Side-chain changes in a minibinder for an Armatimonadota DUF6933 protein

The starting design is a 79-residue minibinder that meets its target, a DUF6933 domain-containing protein from an Armatimonadota bacterium, with two helices. All structures and outcomes here are computational predictions, evaluated where the two proteins meet, and none is a measurement.

Target sequence: MRTDSNLAGADGDDMMVVRLTTKLAKKIGARELESLPCDPNPFADWTAHLFTQSRRQYILIANTHTLYSVVMRGSGLTSPSAFLAAMRDCLAEYLAYDELNAAFDRLILPAMGTITYGKTLNRSVTGSMNDLVHLARCYMADGDLSLMDVSSKLNEAPMSFLEYDSPGAAFGAIALGSSDLESGCAKSVKNPNG

Starting binder sequence: MKSKAERKRERRYKMRVAKFFIKRYKMDLEELEEKLEKVKKSGNGNGKKEEKIEKEIERAEELIKKWEKRLEELKKQAQ

Computed backbone of the complex, before any changes:
Amino acid sequence: MRTDSNLAGADGDDMMVVRLTTKLAKKIGARELESLPCDPNPFADWTAHLFTQSRRQYILIANTHTLYSVVMRGSGLTSPSAFLAAMRDCLAEYLAYDELNAAFDRLILPAMGTITYGKTLNRSVTGSMNDLVHLARCYMADGDLSLMDVSSKLNEAPMSFLEYDSPGAAFGAIALGSSDLESGCAKSVKNPNG
Amino acid sequence: MKSKAERKRERRYKMRVAKFFIKRYKMDLEELEEKLEKVKKSGNGNGKKEEKIEKEIERAEELIKKWEKRLEELKKQAQ
């Protein structure tokens, strides 16, 4: 694989956008947020929100196109490099758990070599992130579920942003691509609410 | 193997989740019905927007019924 400059191309299409609220940007020390349109590459556009539960900081990271979500701890993440390392490791672990490690290795990880910090895309994504944070708090309130379990539950929730598809199903469909469609396997949501 | 205390906590969060979804989808339904009425008044020619919104309404109604049934089941388990 070539460096991120080759993947980004001359017009910058292959870079990853990580969208932050002002509050999260300040926490991690990422001070310049660009106003950027939705990236046509769904694997290169991610949105992150900081939230608190039981006096601890957490970060919800969601794919901007599909709302595919992971929740990670936010404590100690006070530099861009620490945040990006945690994000990378969290995505790698959770996608492997969902049997999507090939998509991480081929589509997400290469783009992480070139990061642009962006502003949140629009009110629809922000509203969806807020709903997912509230749902995460519902799952987290008693402290029994791991963050991976919470993340899995978020990815099962039918969302109006997705016309009541789930983030897990939407992301899985784009990550598995045409090869699964060519085989004739169904990629629709199997049982989005457990 | 889940203990009695673990099962009780699990029931609590499942009830919170059910209540969240019922509230969220009822709010969605109100917004969708408003949107449908605006599209009908605009008189758009082919009706595809109306059909799409109507499908979303049906889905939201199904989800409300599902979670209301789930919440009632969870309440019975807590008795």

The binder's first helix makes most of the contacts. Its Arg9, Arg12 and Arg16 face the target's acidic Asp142 and Asp144, while its Tyr13, Val17, Phe20 and Phe21 cover a largely nonpolar surface around the target's Leu135 and Tyr139. Farther along, the binder's Tyr25 and Asp28 join the second helix in surrounding a target loop that carries Pro158, Glu163 and Tyr164. Each step alters the running best, initially this design, and is compared with it.

The first step changes arginine 9 to glutamate and leucine 63 to glutamate. Arg9 lies against the target's Asp142 and forms a salt bridge with Asp144, and Leu63 touches the target's Pro158 and Tyr164. The variant is far inferior by the score, and no reliable binding pose emerges. One new carboxylate would face acidic residues and the other a nonpolar surface, so either could be responsible.

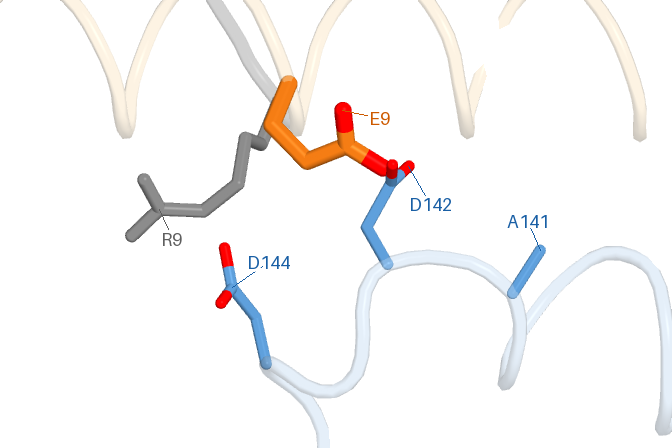
Arginine 9 to glutamate, overlaid on the earlier pose near the target's Asp142 and Asp144, with the old side chain gray, the new one orange and target residues blue. These views use one predicted model apiece and draw its polar contacts as dashes; some don't hold up in repeat predictions, and the text doesn't count them.

The next step changes arginine 12 to tyrosine, at a first-helix position that forms a salt bridge with the target's Asp142. This is predicted to be strongly deleterious. Tyr12 finds no lasting partner, and the binder's Arg16 and Val17 lose their packing with the target's Cys138 and Leu135, respectively. The charge pair probably helps seat this stretch of helix, which a neutral ring cannot do.

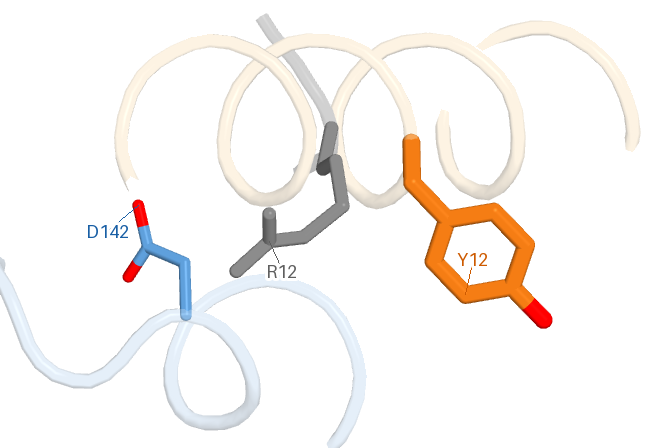
Arginine 12 to tyrosine, with the target's Asp142.

Leucine 32 to tyrosine is then paired with leucine 63 to alanine. Leu32, in the first helix, only grazes the target's Tyr164, while Leu63 rests on that ring and on Pro158. The pair comes out far behind in the prediction, and the binder cannot be placed with confidence. Alanine may leave a gap over the target loop, or tyrosine may crowd the binder's helices; the two effects cannot be separated.

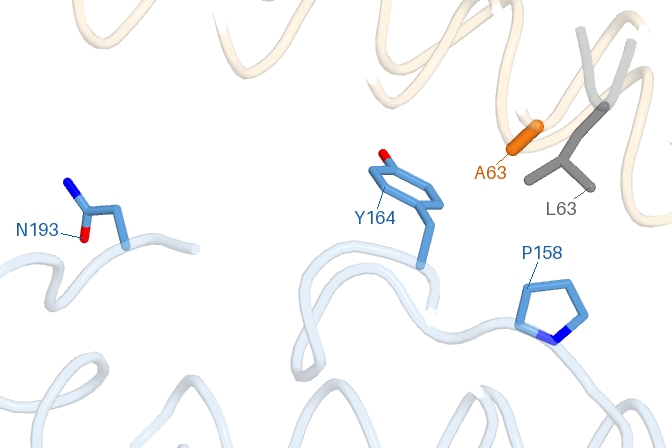
Leucine 63 to alanine, with the target's Pro158, Tyr164 and Asn193.

Tryptophan 67 to leucine alters a second-helix residue that has no persistent contact with the target. By the score, the result is much inferior, with no dependable pose. The interface contacts do not explain this, although the large ring might support the binder's own fold.

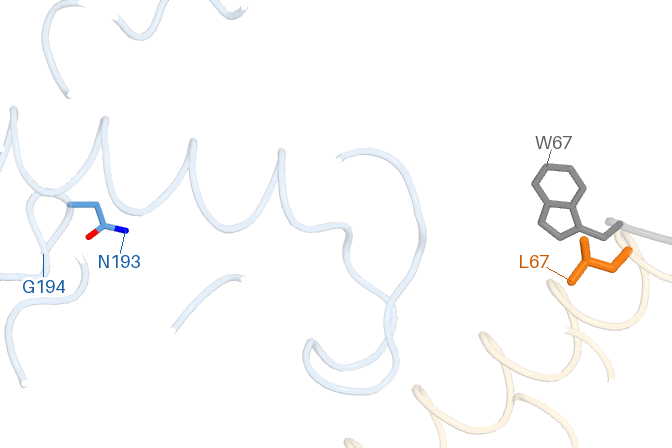
Tryptophan 67 to leucine, with the target's Asn193 and Gly194.

The following step combines arginine 9 to asparagine with aspartate 28 to tyrosine. Arg9 pairs with the target's Asp144, and Asp28 both touches and hydrogen-bonds to the target's Tyr164. The combination is predicted to be deleterious, and the binder shifts. Asn9 has no regular partner, and Tyr28 lies against Tyr164 without the hydrogen bond. The binder's Glu10, Tyr13 and Phe21 gain contacts, but its Phe20 leaves the target's His134 and its Tyr25 lets go of Pro158 and Tyr164. Losing polar anchors at both ends of the interface plausibly lets the helix slide.

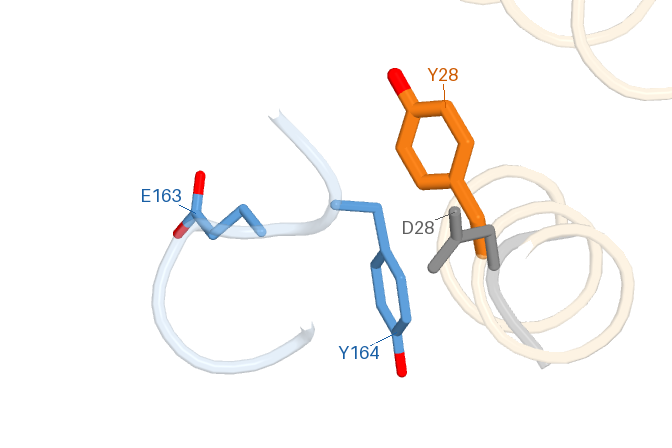
Aspartate 28 to tyrosine, with the old binder overlaid on the new pose near the target's Glu163 and Tyr164.

Phenylalanine 20 to isoleucine changes the middle of the first helix, where the ring lies across the target's Asp131, His134 and Leu135. The variant falls far behind in the prediction and has no trustworthy pose. Isoleucine is also hydrophobic, but its shorter, branched shape probably cannot cover the target helix as the flat ring does.

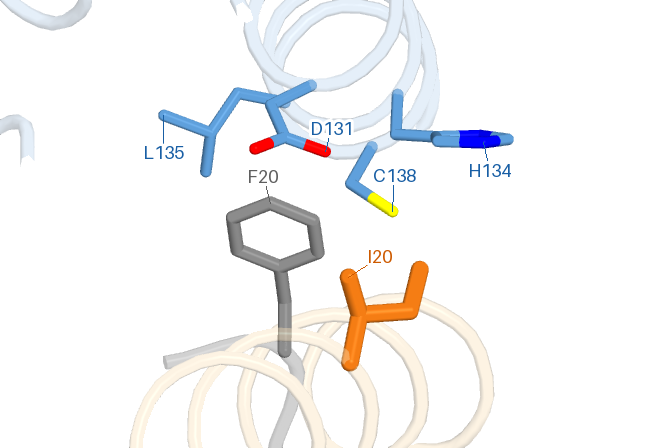
Phenylalanine 20 to isoleucine, with the target's Asp131, His134, Leu135 and Cys138.

Arginine 9 to glutamate now returns alone, again replacing the side chain that meets the target's Asp142 and Asp144. It is predicted to be highly deleterious, and Glu9 makes no sustained contact. The likely cause is that attraction to the acidic loop becomes repulsion. Since this change is enough for a large loss, the first step says little about glutamate at position 63.

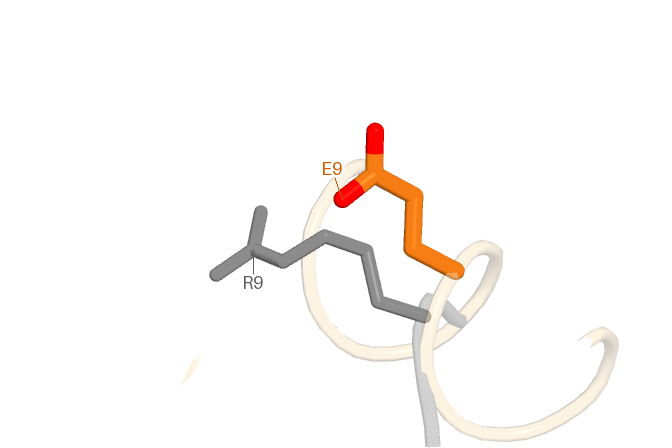
Arginine 9 to glutamate, with the old binder overlaid on the new pose and no target residue near enough to draw.

Phenylalanine 20 to tyrosine adds a hydroxyl to the ring that covers the target's Asp131, His134 and Leu135. This design is far inferior by the score, and its placement is uncertain. The hydroxyl may lack room or a hydrogen-bond partner. Taken with the isoleucine result, this suggests a site that is selective for shape as well as nonpolar character.

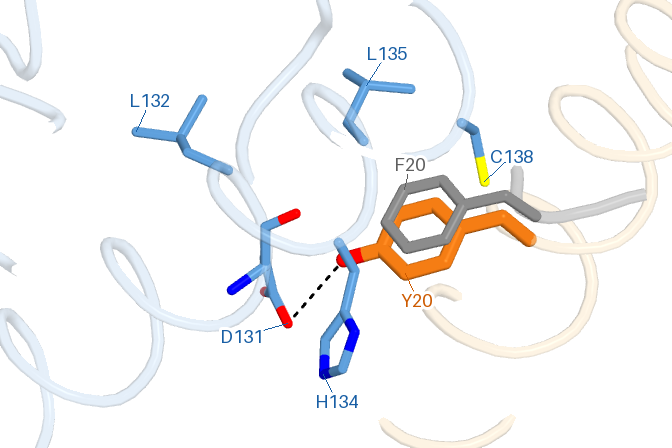
Phenylalanine 20 to tyrosine, with the target's Asp131, Leu132, His134, Leu135 and Cys138.

Next come phenylalanine 21 to serine and lysine 66 to methionine. Phe21 sits against the target's Leu135 and Ala157, whereas Lys66, in the second helix, has no consistent target partner. Together they come out a long way behind, and the prediction offers no credible pose. Removing the ring from a nonpolar patch is the more obvious suspect, but the methionine is not tested separately.

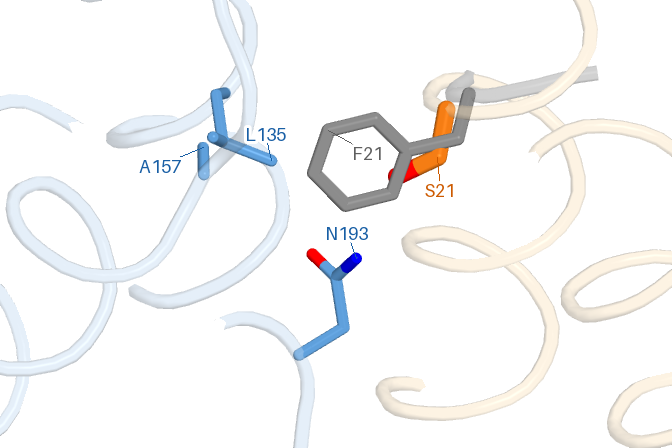
Phenylalanine 21 to serine, overlaid on the earlier pose near the target's Leu135, Ala157 and Asn193.

Phenylalanine 21 to tyrosine puts a hydroxyl on the same ring, beside the target's Leu135 and Ala157. The change is predicted to be beneficial, and this design becomes the running best. Tyr21 keeps the same partners, so the contacts do not account for the gain. Perhaps the ring preserves the packing while its tip has space for a polar group, unlike its neighbor at position 20.

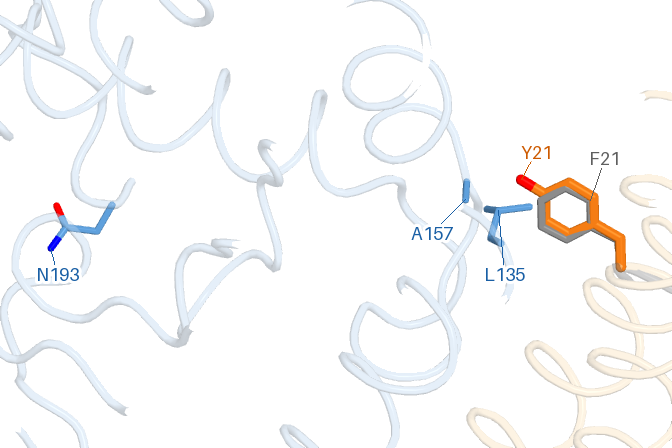
Phenylalanine 21 to tyrosine, with the target's Leu135, Ala157 and Asn193.

With Tyr21 in place, the next step changes tyrosine 13 to methionine and glutamate 56 to methionine. Tyr13 contacts the target's Tyr139 and Leu145. Glu56, in the second helix, touches the target's Tyr164 and sits near the similarly charged Glu163. The variant is superior by the score, and both changes join the running best.

Met13 keeps the tyrosine's partners, and Met56 lies along the target's Ser160, Glu163 and Tyr164. The binder's Ala60 now reaches Tyr164 too, while Val17 loses the target's Leu135 and Arg9 fits less closely against Asp144, though its salt bridge remains. Replacing a repelled charge with a flexible nonpolar chain is a plausible source of the gain, but Met13 may also contribute.

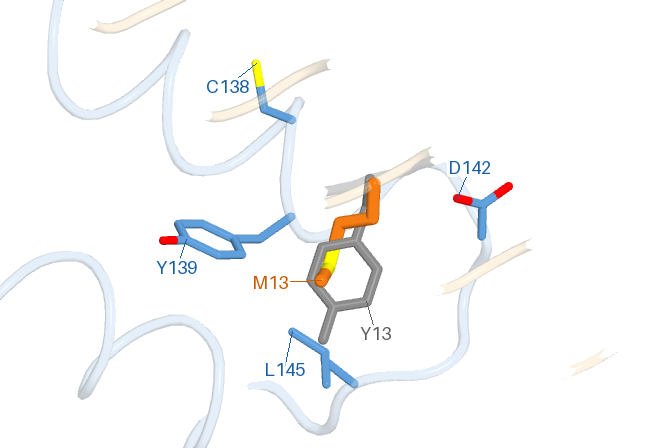
Tyrosine 13 to methionine, with the target's Cys138, Tyr139, Asp142 and Leu145.

Arginine 24 to leucine and lysine 52 to alanine follow. Arg24, in the first helix, forms a salt bridge with the target's Asp131, and Lys52, in the second, forms one with Glu163. The pair is predicted to be roughly neutral and is not kept. Leu24 still touches Asp131, while Ala52 is out of regular contact. The binder's Tyr25 gains packing with the target's Pro158, and Met13 loses Leu145. These salt bridges seem to add little, perhaps because water competes for the charges.

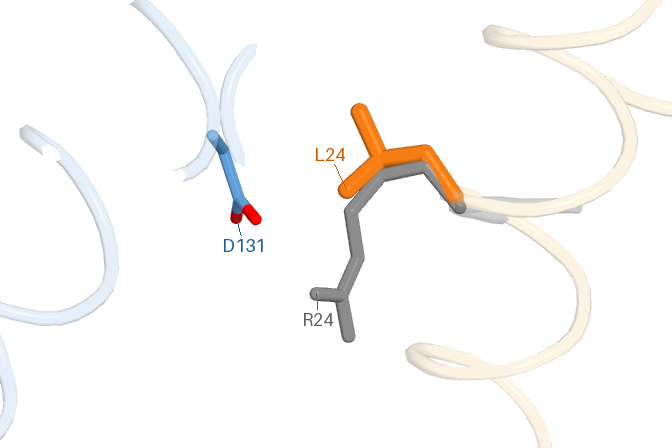
Arginine 24 to leucine, with the target's Asp131.

Aspartate 28 to phenylalanine replaces the side chain that hydrogen-bonds to the target's Tyr164. It comes out far behind the running best, with no convincing pose predicted. Phenylalanine cannot accept that hydrogen bond and needs much more room. As the earlier tyrosine also hinted, a small polar partner appears to suit this spot better than another ring.

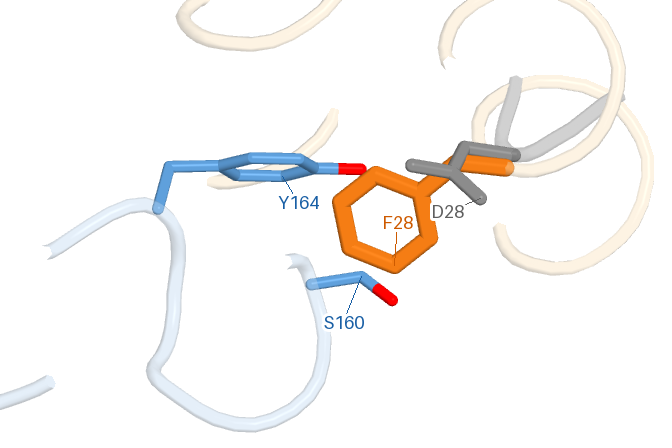
Aspartate 28 to phenylalanine, overlaid on the earlier pose near the target's Ser160 and Tyr164.

Another step joins arginine 24 to lysine with lysine 76 to alanine. Arg24 pairs with the target's Asp131, and Lys76, near the binder's C-terminus, has no stable target contact. The score is about level, so the running best stands. Lys24 retains the salt bridge and touches the target's Met159, while Ala76 stays clear of the interface. Lysine apparently does much the same job as arginine here.

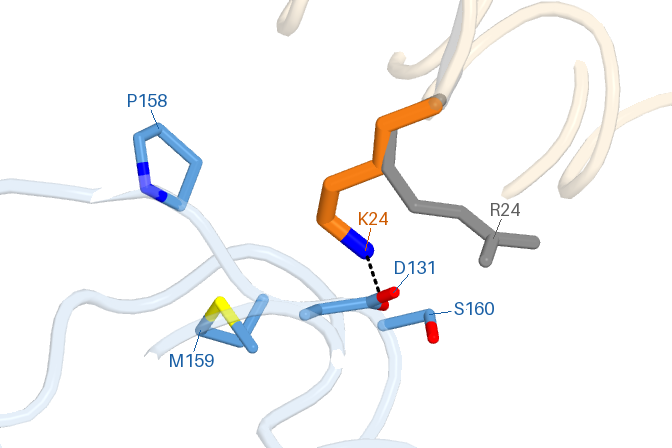
Arginine 24 to lysine, with the target's Asp131, Pro158, Met159 and Ser160.

Lysine 52 to proline changes the residue that lies against the target's Glu163 and pairs with its charge. The predicted effect is essentially neutral, and the change is not carried forward. Pro52 makes no lasting contact, which supports the inference that this salt bridge is dispensable. Proline often disrupts helices, but it may be tolerated this early in the second helix.

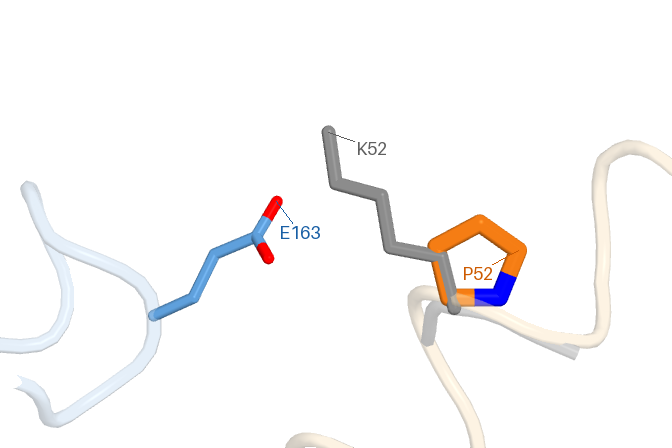
Lysine 52 to proline, with the target's Glu163.

Tyrosine 25 to valine concerns a residue that hydrogen-bonds to the backbone of the target's Pro158 and leans on Tyr164. The variant is inferior by the score. Val25 only brushes Tyr164 and cannot make the hydrogen bond. The binder's Val17 regains the target's Leu135 and Tyr21 picks up Pro158, but these evidently do not compensate. The position probably needs tyrosine's reach and polar tip to hold the loop.

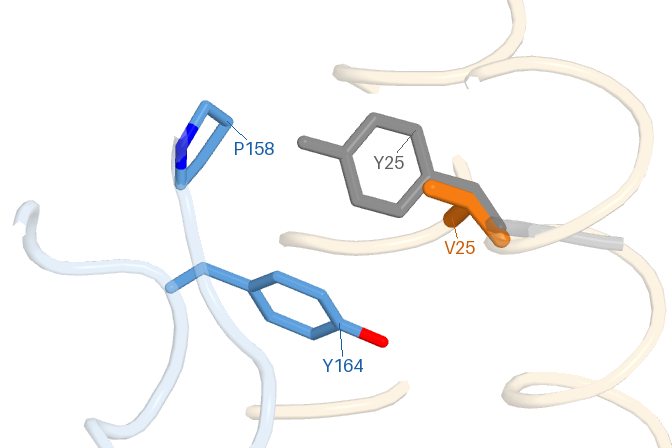
Tyrosine 25 to valine, with the target's Pro158 and Tyr164.

Arginine 59 to lysine alters a second-helix side chain that rests against the target's Tyr164. It comes out about even in the prediction and is not adopted. Lys59 keeps that contact and adds a hydrogen bond to the backbone of the target's Glu163, without a clear benefit. Either long basic side chain seems able to cover the ring.

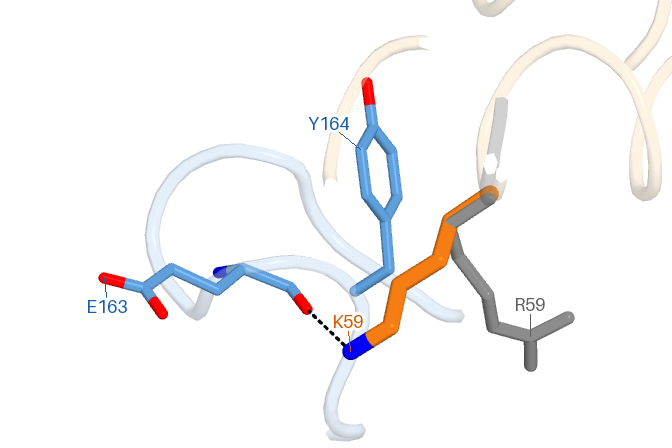
Arginine 59 to lysine, with the target's Glu163 and Tyr164.

Arginine 9 to tyrosine is combined with arginine 24 to phenylalanine, replacing the salt-bridge partners of the target's Asp144 and Asp131, respectively. The combination is predicted to be severely deleterious. Tyr9 merely skims the target's Asp142 and Asp144, while Phe24 touches Asp131 and Met159. The binder's Arg12 also loses its salt bridge with Asp142, Met13 loses Leu145, and Phe20 loses Asp131. Earlier steps make position 9 the likelier cause, though the ring at position 24 could disturb nearby Phe20.

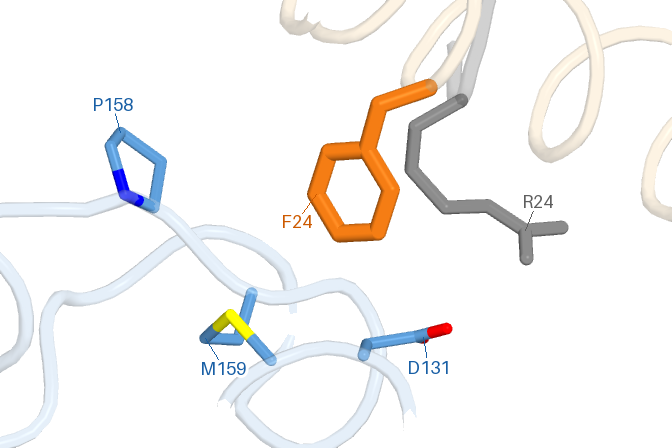
Arginine 24 to phenylalanine, with the target's Asp131, Pro158 and Met159.

The best design overall carries phenylalanine 21 to tyrosine, tyrosine 13 to methionine and glutamate 56 to methionine. It is far superior to the start by the score, and its interface is predicted with confidence.

Final binder sequence: MKSKAERKRERRMKMRVAKFYIKRYKMDLEELEEKLEKVKKSGNGNGKKEEKIEKMIERAEELIKKWEKRLEELKKQAQ

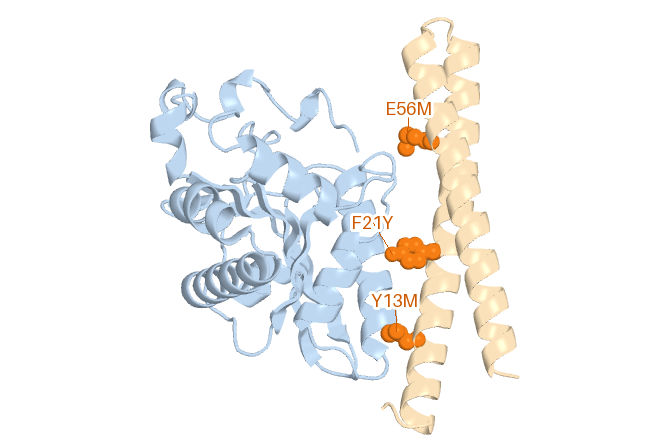
The whole final complex, with the target pale blue, the binder pale orange and the side chains that differ from the start as orange spheres.

Against this target, the predictions favor positive charge facing Asp142 and Asp144, supplied by the binder's Arg9 and Arg12, with the untested Arg16 alongside. Over the target's Leu135, they favor phenylalanine at binder position 20 and tyrosine at 21. Around the target's Pro158 and Tyr164, they favor hydrogen bonds from the binder's Tyr25 and Asp28. Methionines at binder positions 13 and 56 are favored as a pair, and Leu63 is prudent to keep, although it was only changed in combination. Binder positions 24, 52 and 59 tolerate some substitution. The predictions argue against acidic or neutral replacements facing the target's aspartate loop, reshaping Phe20, shortening Tyr25, placing a ring at position 28, and swapping Trp67 for leucine, even though it has no lasting target contact.